# Designing a minibinder for a Brevundimonas adhesin

The target is a surface-adhesin E family protein from Brevundimonas.

Target sequence: MRISMMAAAGAALAMTVAGAAAAQTPPANTGPYYIADGGAENAFIIAGGTRARRGDIGMVTAVVLISEAAQAESSGIARLDMAYEFQCSSNRLRNTSSGFYRPDGSLVEVLVNEPEWEPVAAGATSETMKRYACDGTLPEDAEPFADLGIVTQAYLSWAADQ

Starting binder: RRRRRRRRRRRRLAELLAIADIFIDILIKFNVKPSDERIRERGMRLLQALIDAAGDGDDEAKREAIEDLYDRIAKRLSDDDDDDDDD

Predicted complex (target, then binder):
């Protein structure tokens, strides 16, 4: 007797898409966290527990921390959680949803997108995220953080000195 | 209370435009040097969807907000090109 039947759960991450302005579920955001890039205006963090790969599609949430100076210019948005999908063989990406948060952690808005695929730029932060989403490859010398709050405070302190 | 409704819609529109602004900025930075028109066009389509989601508003306020955002995005794209010019 051949074992031939598998319940294939093709688990597309189902985001609730409602009419515009309707409340929607923000991207998943779970650690461990790894710093992928950082600058005076923002940092890009890998939400490591959000990694998934289904066939040729790699997935990860990028957590974007906004410096206090840049927050003042963006009406007080302190963090974006951005769900990304990557076509691993063709090296393309798209953002599928994003959550926007105030410094107190309250959710301001969720955007759900169905964009076209775009090429990953060589040397960009997106390439670092793609390597993790597709292959589980972490940035060189990556240090895991369990607590996003600790990473956030470290970044904000560092950015304030720049 | 028509003044209160108009004031809430203006505040909501301003908030959505600020969200769109930071969102487009991050999309560009995430994929460094995206001269790709598709990222820009996607940002503009998203902006229009956010404005439509704010509902029917004062047409003048909506027009002004759209023009301001266009100007800010256009300036960002122009600033990206300035360093590539001949001296």
């Amino acid at each position: 007797m051949r074992i031939s039947m598998m319940a294939a759960a093709g688990a597309a991450l189902a985001m609730t898409v409602a009419g515009a302005a309707a409340a929607q579920t923000p991207p998943a955001n779970t650690g461990p966290y790894y710093i992928a890039d950082g600058g005076a205006e923002n940092a890009f963090i890998i939400a490591g527990g959000t990694r998934a790969r289904r066939g040729d599609i790699g997935m990860v949430t990028a957590v974007v921390l906004i410096s206090e100076a840049a927050q003042a210019e963006s009406s007080g948005i302190a963090r974006l959680d951005m769900a990304y999908e990557f076509q691993c063989s063709s090296n393309r990406l798209r953002n599928t949803s994003s959550g926007f948060y105030r410094p107190d952690g309250s959710l301001v808005e969720v955007l759900v997108n169905e964009p076209e695929w775009e090429p990953v730029a060589a040397g960009a932060t997106s390439e670092t995220m793609k390597r993790y989403a597709c292959d589980g490859t972490l940035p060189e010398d990556a240090e895991p953080f369990a607590d996003l709050g600790i990473v956030t405070q470290a970044y904000l302190s560092w950015a304030a000195d720049q | 209370r028509r003044r209160r409704r108009r004031r809430r819609r203006r505040r909501r529109l301003a908030e959505l435009l600020a969200i769109a602004d930071i969102f487009i900025d991050i999309l560009i930075k995430f994929n460094v040097k995206p001269s790709d028109e598709r990222i820009r066009e996607r940002g503009m389509r998203l902006l229009q969807a956010l404005i439509d989601a704010a509902g029917d508003g004062d047409d003048e306020a909506k027009r002004e907000a759209i023009e301001d955002l266009y100007d800010r995005i256009a300036k960002r794209l122009s600033d990206d090109d300035d360093d590539d010019d001949d001296d």

Every structure and every effect on binding described here was computed, not measured in an experiment.

## 1. I26M+F30Y

Introducing I26M+F30Y was predicted to leave binding about the same, so the starting binder remained the working design. Both positions lie in the binder's first helix. Methionine kept most of isoleucine's hydrophobic contacts, trading target F44 for I66. Tyrosine stayed against target F44, Y84 and M129 and also reached A62. Similar side chains apparently filled these sites comparably.

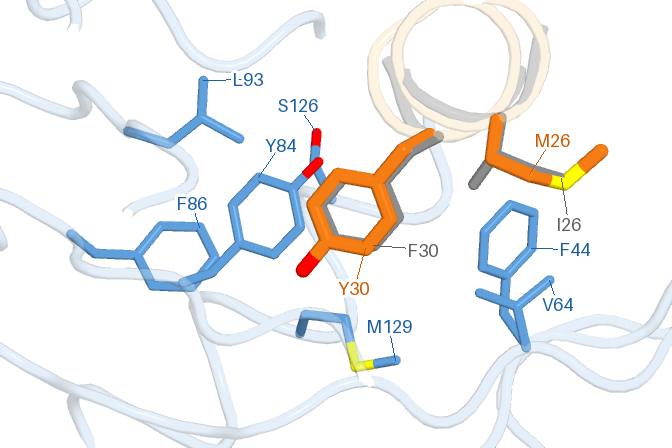
F30Y and I26M near target F44, V64, Y84 and M129, with old side chains gray, new ones orange and target residues blue. In every panel, a dashed line is a polar contact in that particular model; the text counts only contacts that most of the models share.

## 2. N31Y

After N31Y, the binder showed a large loss in predicted affinity, and the mutation was dropped. In the loop following the first helix, asparagine had hydrogen-bonded to target S126 and the backbone of P119 and A121. The mutant could not be placed reliably, but a bulky ring probably could not reproduce this compact polar network.

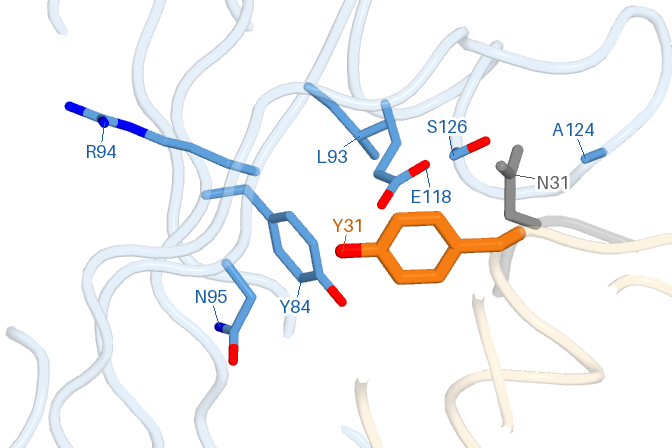
N31Y near target L93, E118, A124 and S126.

## 3. F30Q

F30Q was flagged for a large predicted loss in affinity and discarded. Phenylalanine had nestled among target F44, Y84, L93 and M129. With glutamine, the binder's placement was uncertain. Since tyrosine had been tolerated, this hydrophobic pocket seemed to need an aromatic ring.

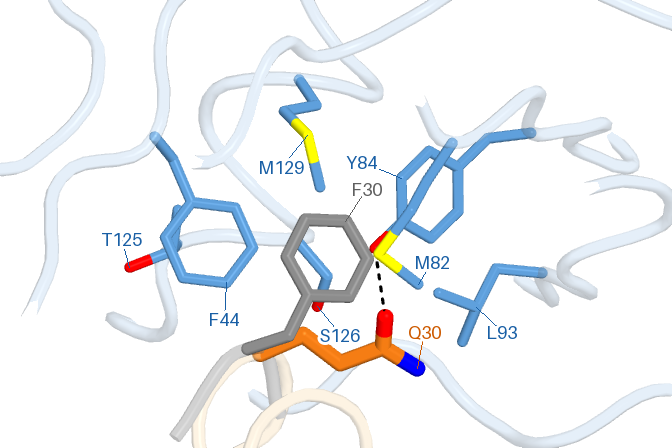
F30Q near target F44, Y84, L93 and M129.

## 4. I19F+D36K

Introducing I19F+D36K lowered predicted binding, and neither mutation was kept. In the first helix, phenylalanine retained isoleucine's contacts with target F100 and E109 and added I77 and V108. However, binder I22 lost target F100 and binder I26 lost L80, so the larger ring may have disturbed its neighbors. Position 36, in the second helix, made no lasting contact either way.

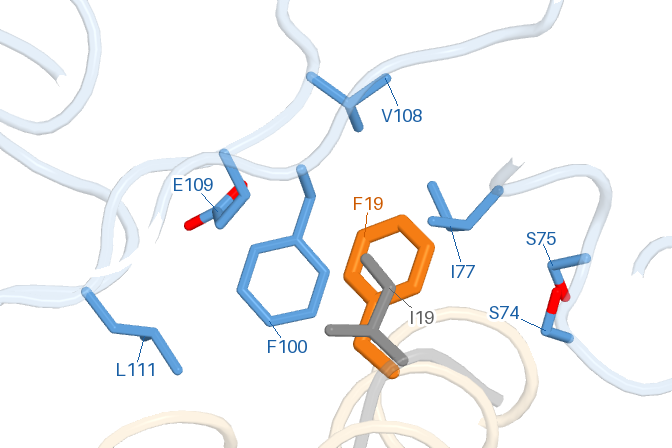
I19F near target I77, F100, V108 and E109.

## 5. I22L+V32P

After I22L+V32P, predicted affinity rose, and this became the working design. In the first helix, leucine kept target I66 and exchanged S74 and F100 for Q71, I77 and L80. Binder A18 and I19 gained contact with target S75, although binder R12 and E15 lost their salt bridges. Proline touched target A124 as valine had, and may have stiffened the loop. Snugger packing was a plausible cause, but neither mutation was tested alone.

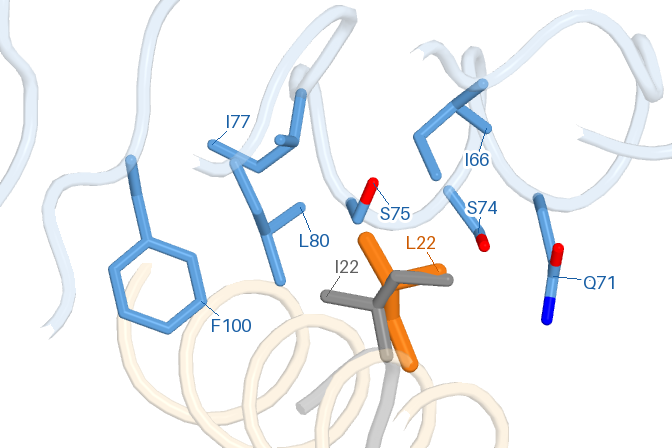
I22L near target I66, Q71, I77 and L80.

## 6. N31L

N31L was flagged for weaker predicted binding and set aside. Leucine still touched target L93 and reached E118, but asparagine's hydrogen bonds vanished, as did the backbone bond between binder F30 and target S126. Leucine is close to asparagine in size, so polar bonding appeared to matter here as well as fit.

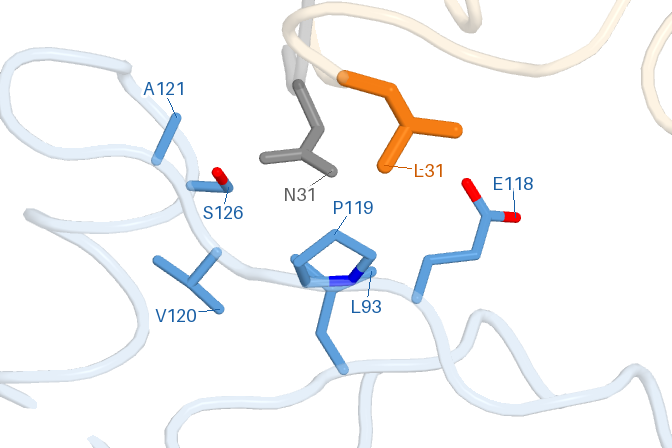
N31L near target L93, P119, A121 and S126.

## 7. K29R+L50I

Introducing K29R+L50I reduced predicted binding, leaving the working design unchanged. Near the end of the first helix, arginine preserved lysine's salt bridge to target E41 and its contact with F44. In the second helix, isoleucine lost leucine's contact with target E109. That loss was the more visible explanation, though either mutation could have contributed.

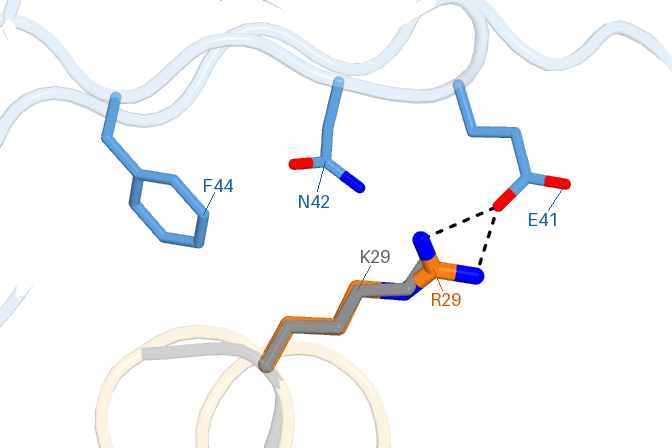
K29R near target E41, N42 and F44.

## 8. F23W+K29Y

After F23W+K29Y, modelled affinity fell, and the pair was dropped. In the first helix, tryptophan kept target F100, touched L111 and hydrogen-bonded to S98, but lost M82. Tyrosine replaced lysine's salt bridge to target E41 with a hydrogen bond to target D37. The new bonds apparently did not repay the lost packing and charge pairing.

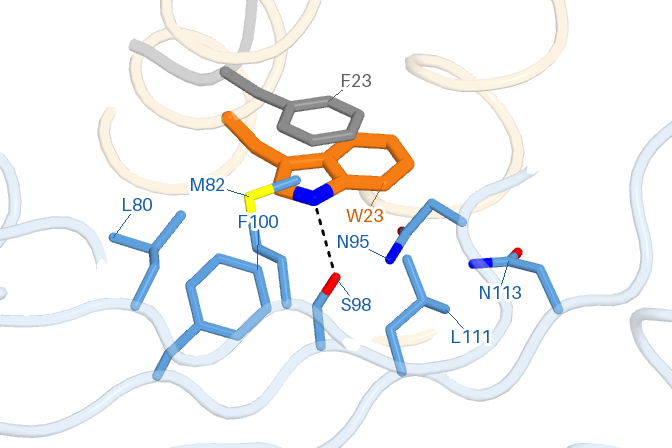
F23W near target M82, S98, F100 and L111.

## 9. L22D+I26L

L22D+I26L was flagged for a predicted drop in affinity and was not kept. Aspartate hydrogen-bonded to target S74 and S75 but abandoned the hydrophobic patch of I66, I77 and L80. Leucine at 26 lost target F44, I66 and M82, and binder K29 lost its salt bridge. Both mutations thinned the first helix's nonpolar packing, probably explaining the result.

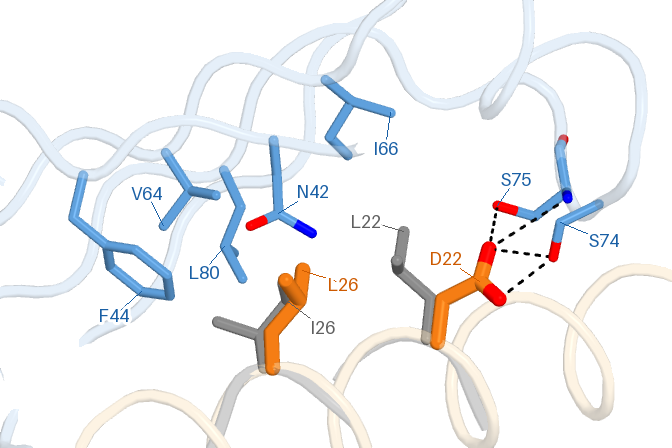
I26L and L22D near target F44, I66, S74, S75 and L80.

## 10. E15P+F23L

Introducing E15P+F23L weakened predicted binding, so the working design stood. Position 15 only grazed the target around S74 before and after, but proline may have strained the first helix. Leucine at 23 kept target F100 and lost M82, perhaps being too small to span both.

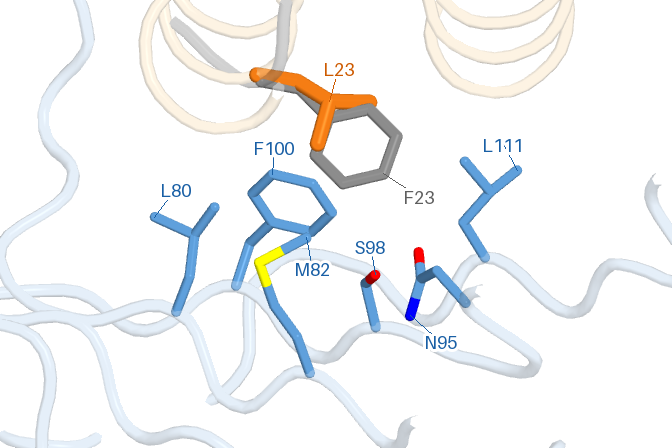
F23L near target M82, F100 and L111.

## 11. R38S

After R38S, the binder gained predicted affinity and became the working design. This second-helix position exchanged a salt bridge with target E116 for a hydrogen bond with E118. The contacts alone did not explain the gain, though a short side chain costs less to immobilize than a long, flexible one.

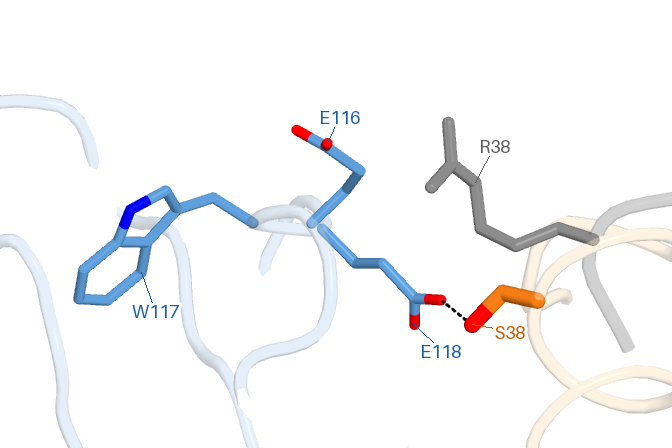
R38S near target E116, W117 and E118.

## 12. R45A+A49Q

R45A+A49Q was flagged for a predicted affinity gain, and both mutations joined the working design. In the second helix, alanine gave up most of arginine's contact with target L111. At 49, where alanine had merely brushed target E109, glutamine hydrogen-bonded to it and to the backbone of V110. Binder R42 also switched from target E118 to N95. Glutamine's reach and amide group may have helped, but its effect was not isolated.

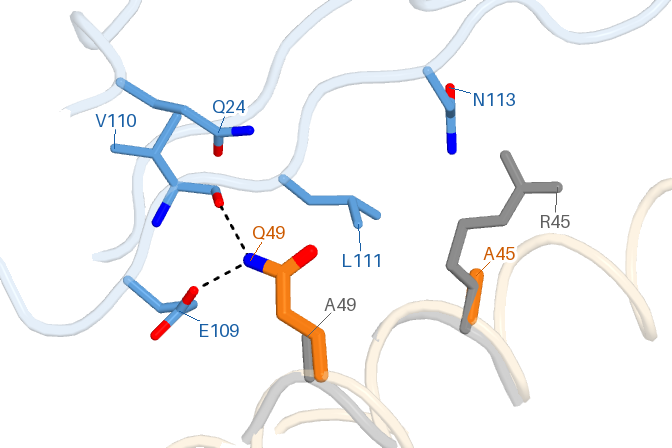
A49Q and R45A near target E109, V110 and L111.

## 13. R42M

Introducing R42M left predicted binding essentially intact, and the working design kept arginine. Methionine at this second-helix position lost the hydrogen bond to target N95, stayed against P115 and added N113. The bond seemed dispensable, or was offset by the new packing.

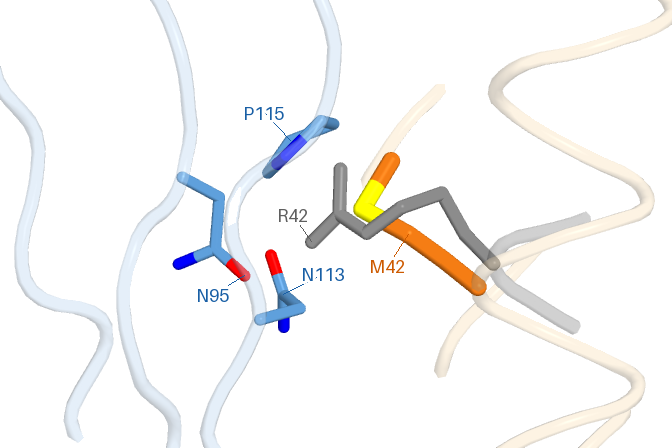
R42M near target N95, N113 and P115.

## 14. F23R+L27Y

After F23R+L27Y, predicted affinity fell sharply, and the pair was discarded. Arginine kept target F100 but lost M82 and L111. One helical turn away, tyrosine left target M82 to hydrogen-bond with E118. The whole binder shifted, and its R42 and L46 lost contacts. Putting a charge against a hydrophobic surface while uncovering target M82 was probably costly.

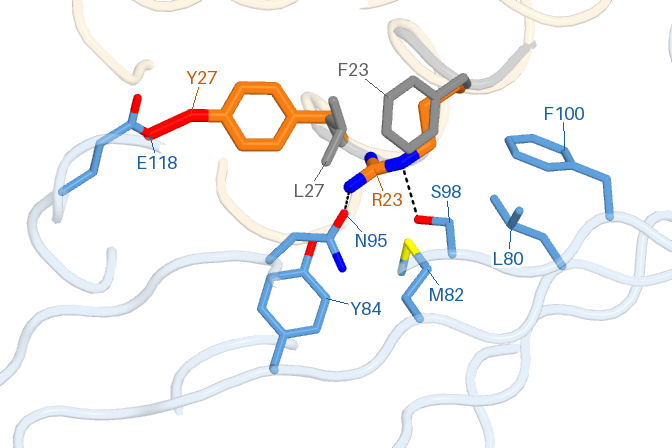
F23R and L27Y near target M82, F100 and E118.

## 15. F23M+L50E

F23M+L50E was flagged for a large predicted loss in affinity and was dropped. Methionine kept target F100 and L111 but lost M82, as did binder I26. Glutamate replaced leucine's packing against target E109 with a nearby like charge. Repulsion and looser packing may both have contributed.

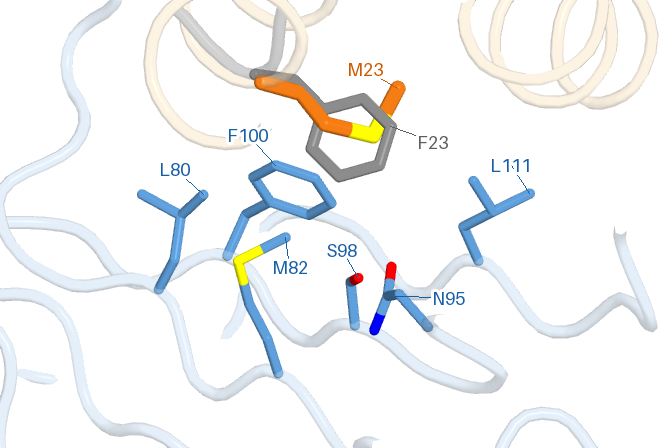
F23M near target M82, F100 and L111.

## The best design

Design 12 was the best overall. It carried I22L+V32P+R38S+R45A+A49Q, had a confidently modelled interface, and was predicted to bind far better than the starting binder.

Final binder: RRRRRRRRRRRRLAELLAIADLFIDILIKFNPKPSDESIRERGMALLQQLIDAAGDGDDEAKREAIEDLYDRIAKRLSDDDDDDDDD

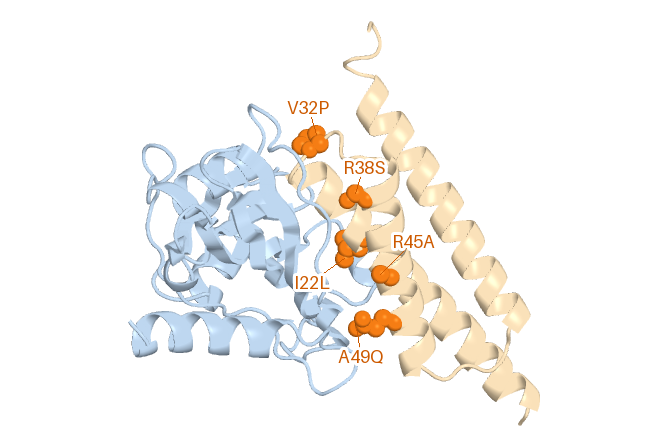
The final complex, with the target pale blue, the binder pale orange and side chains that differ from the start as orange spheres.

## What the target wants from a binder

The predictions favored a hydrophobic first-helix face, with binder I19, L22, F23, I26 and L27 covering target I66, I77, L80, M82 and F100. Every replacement of binder F23 lost target M82 and fared worse, although each came with a second mutation. The clearest preferences were an aromatic ring at binder position 30, against target F44, Y84 and M129, and asparagine at 31, bonding to target S126 and the nearby backbone.

Around this core, the predictions favored serine at binder position 38 and, less certainly, lysine at 29 opposite target E41, with glutamine at 49 and leucine at 50 against target E109. Binder P32 and A45 arrived in favorable pairs, while position 42 accepted arginine or methionine.

The predictions argued against charged or polar side chains in the hydrophobic core, extra bulk at binder positions 19 and 31, and an acidic residue beside target E109. New hydrogen bonds did not appear to compensate for lost core packing.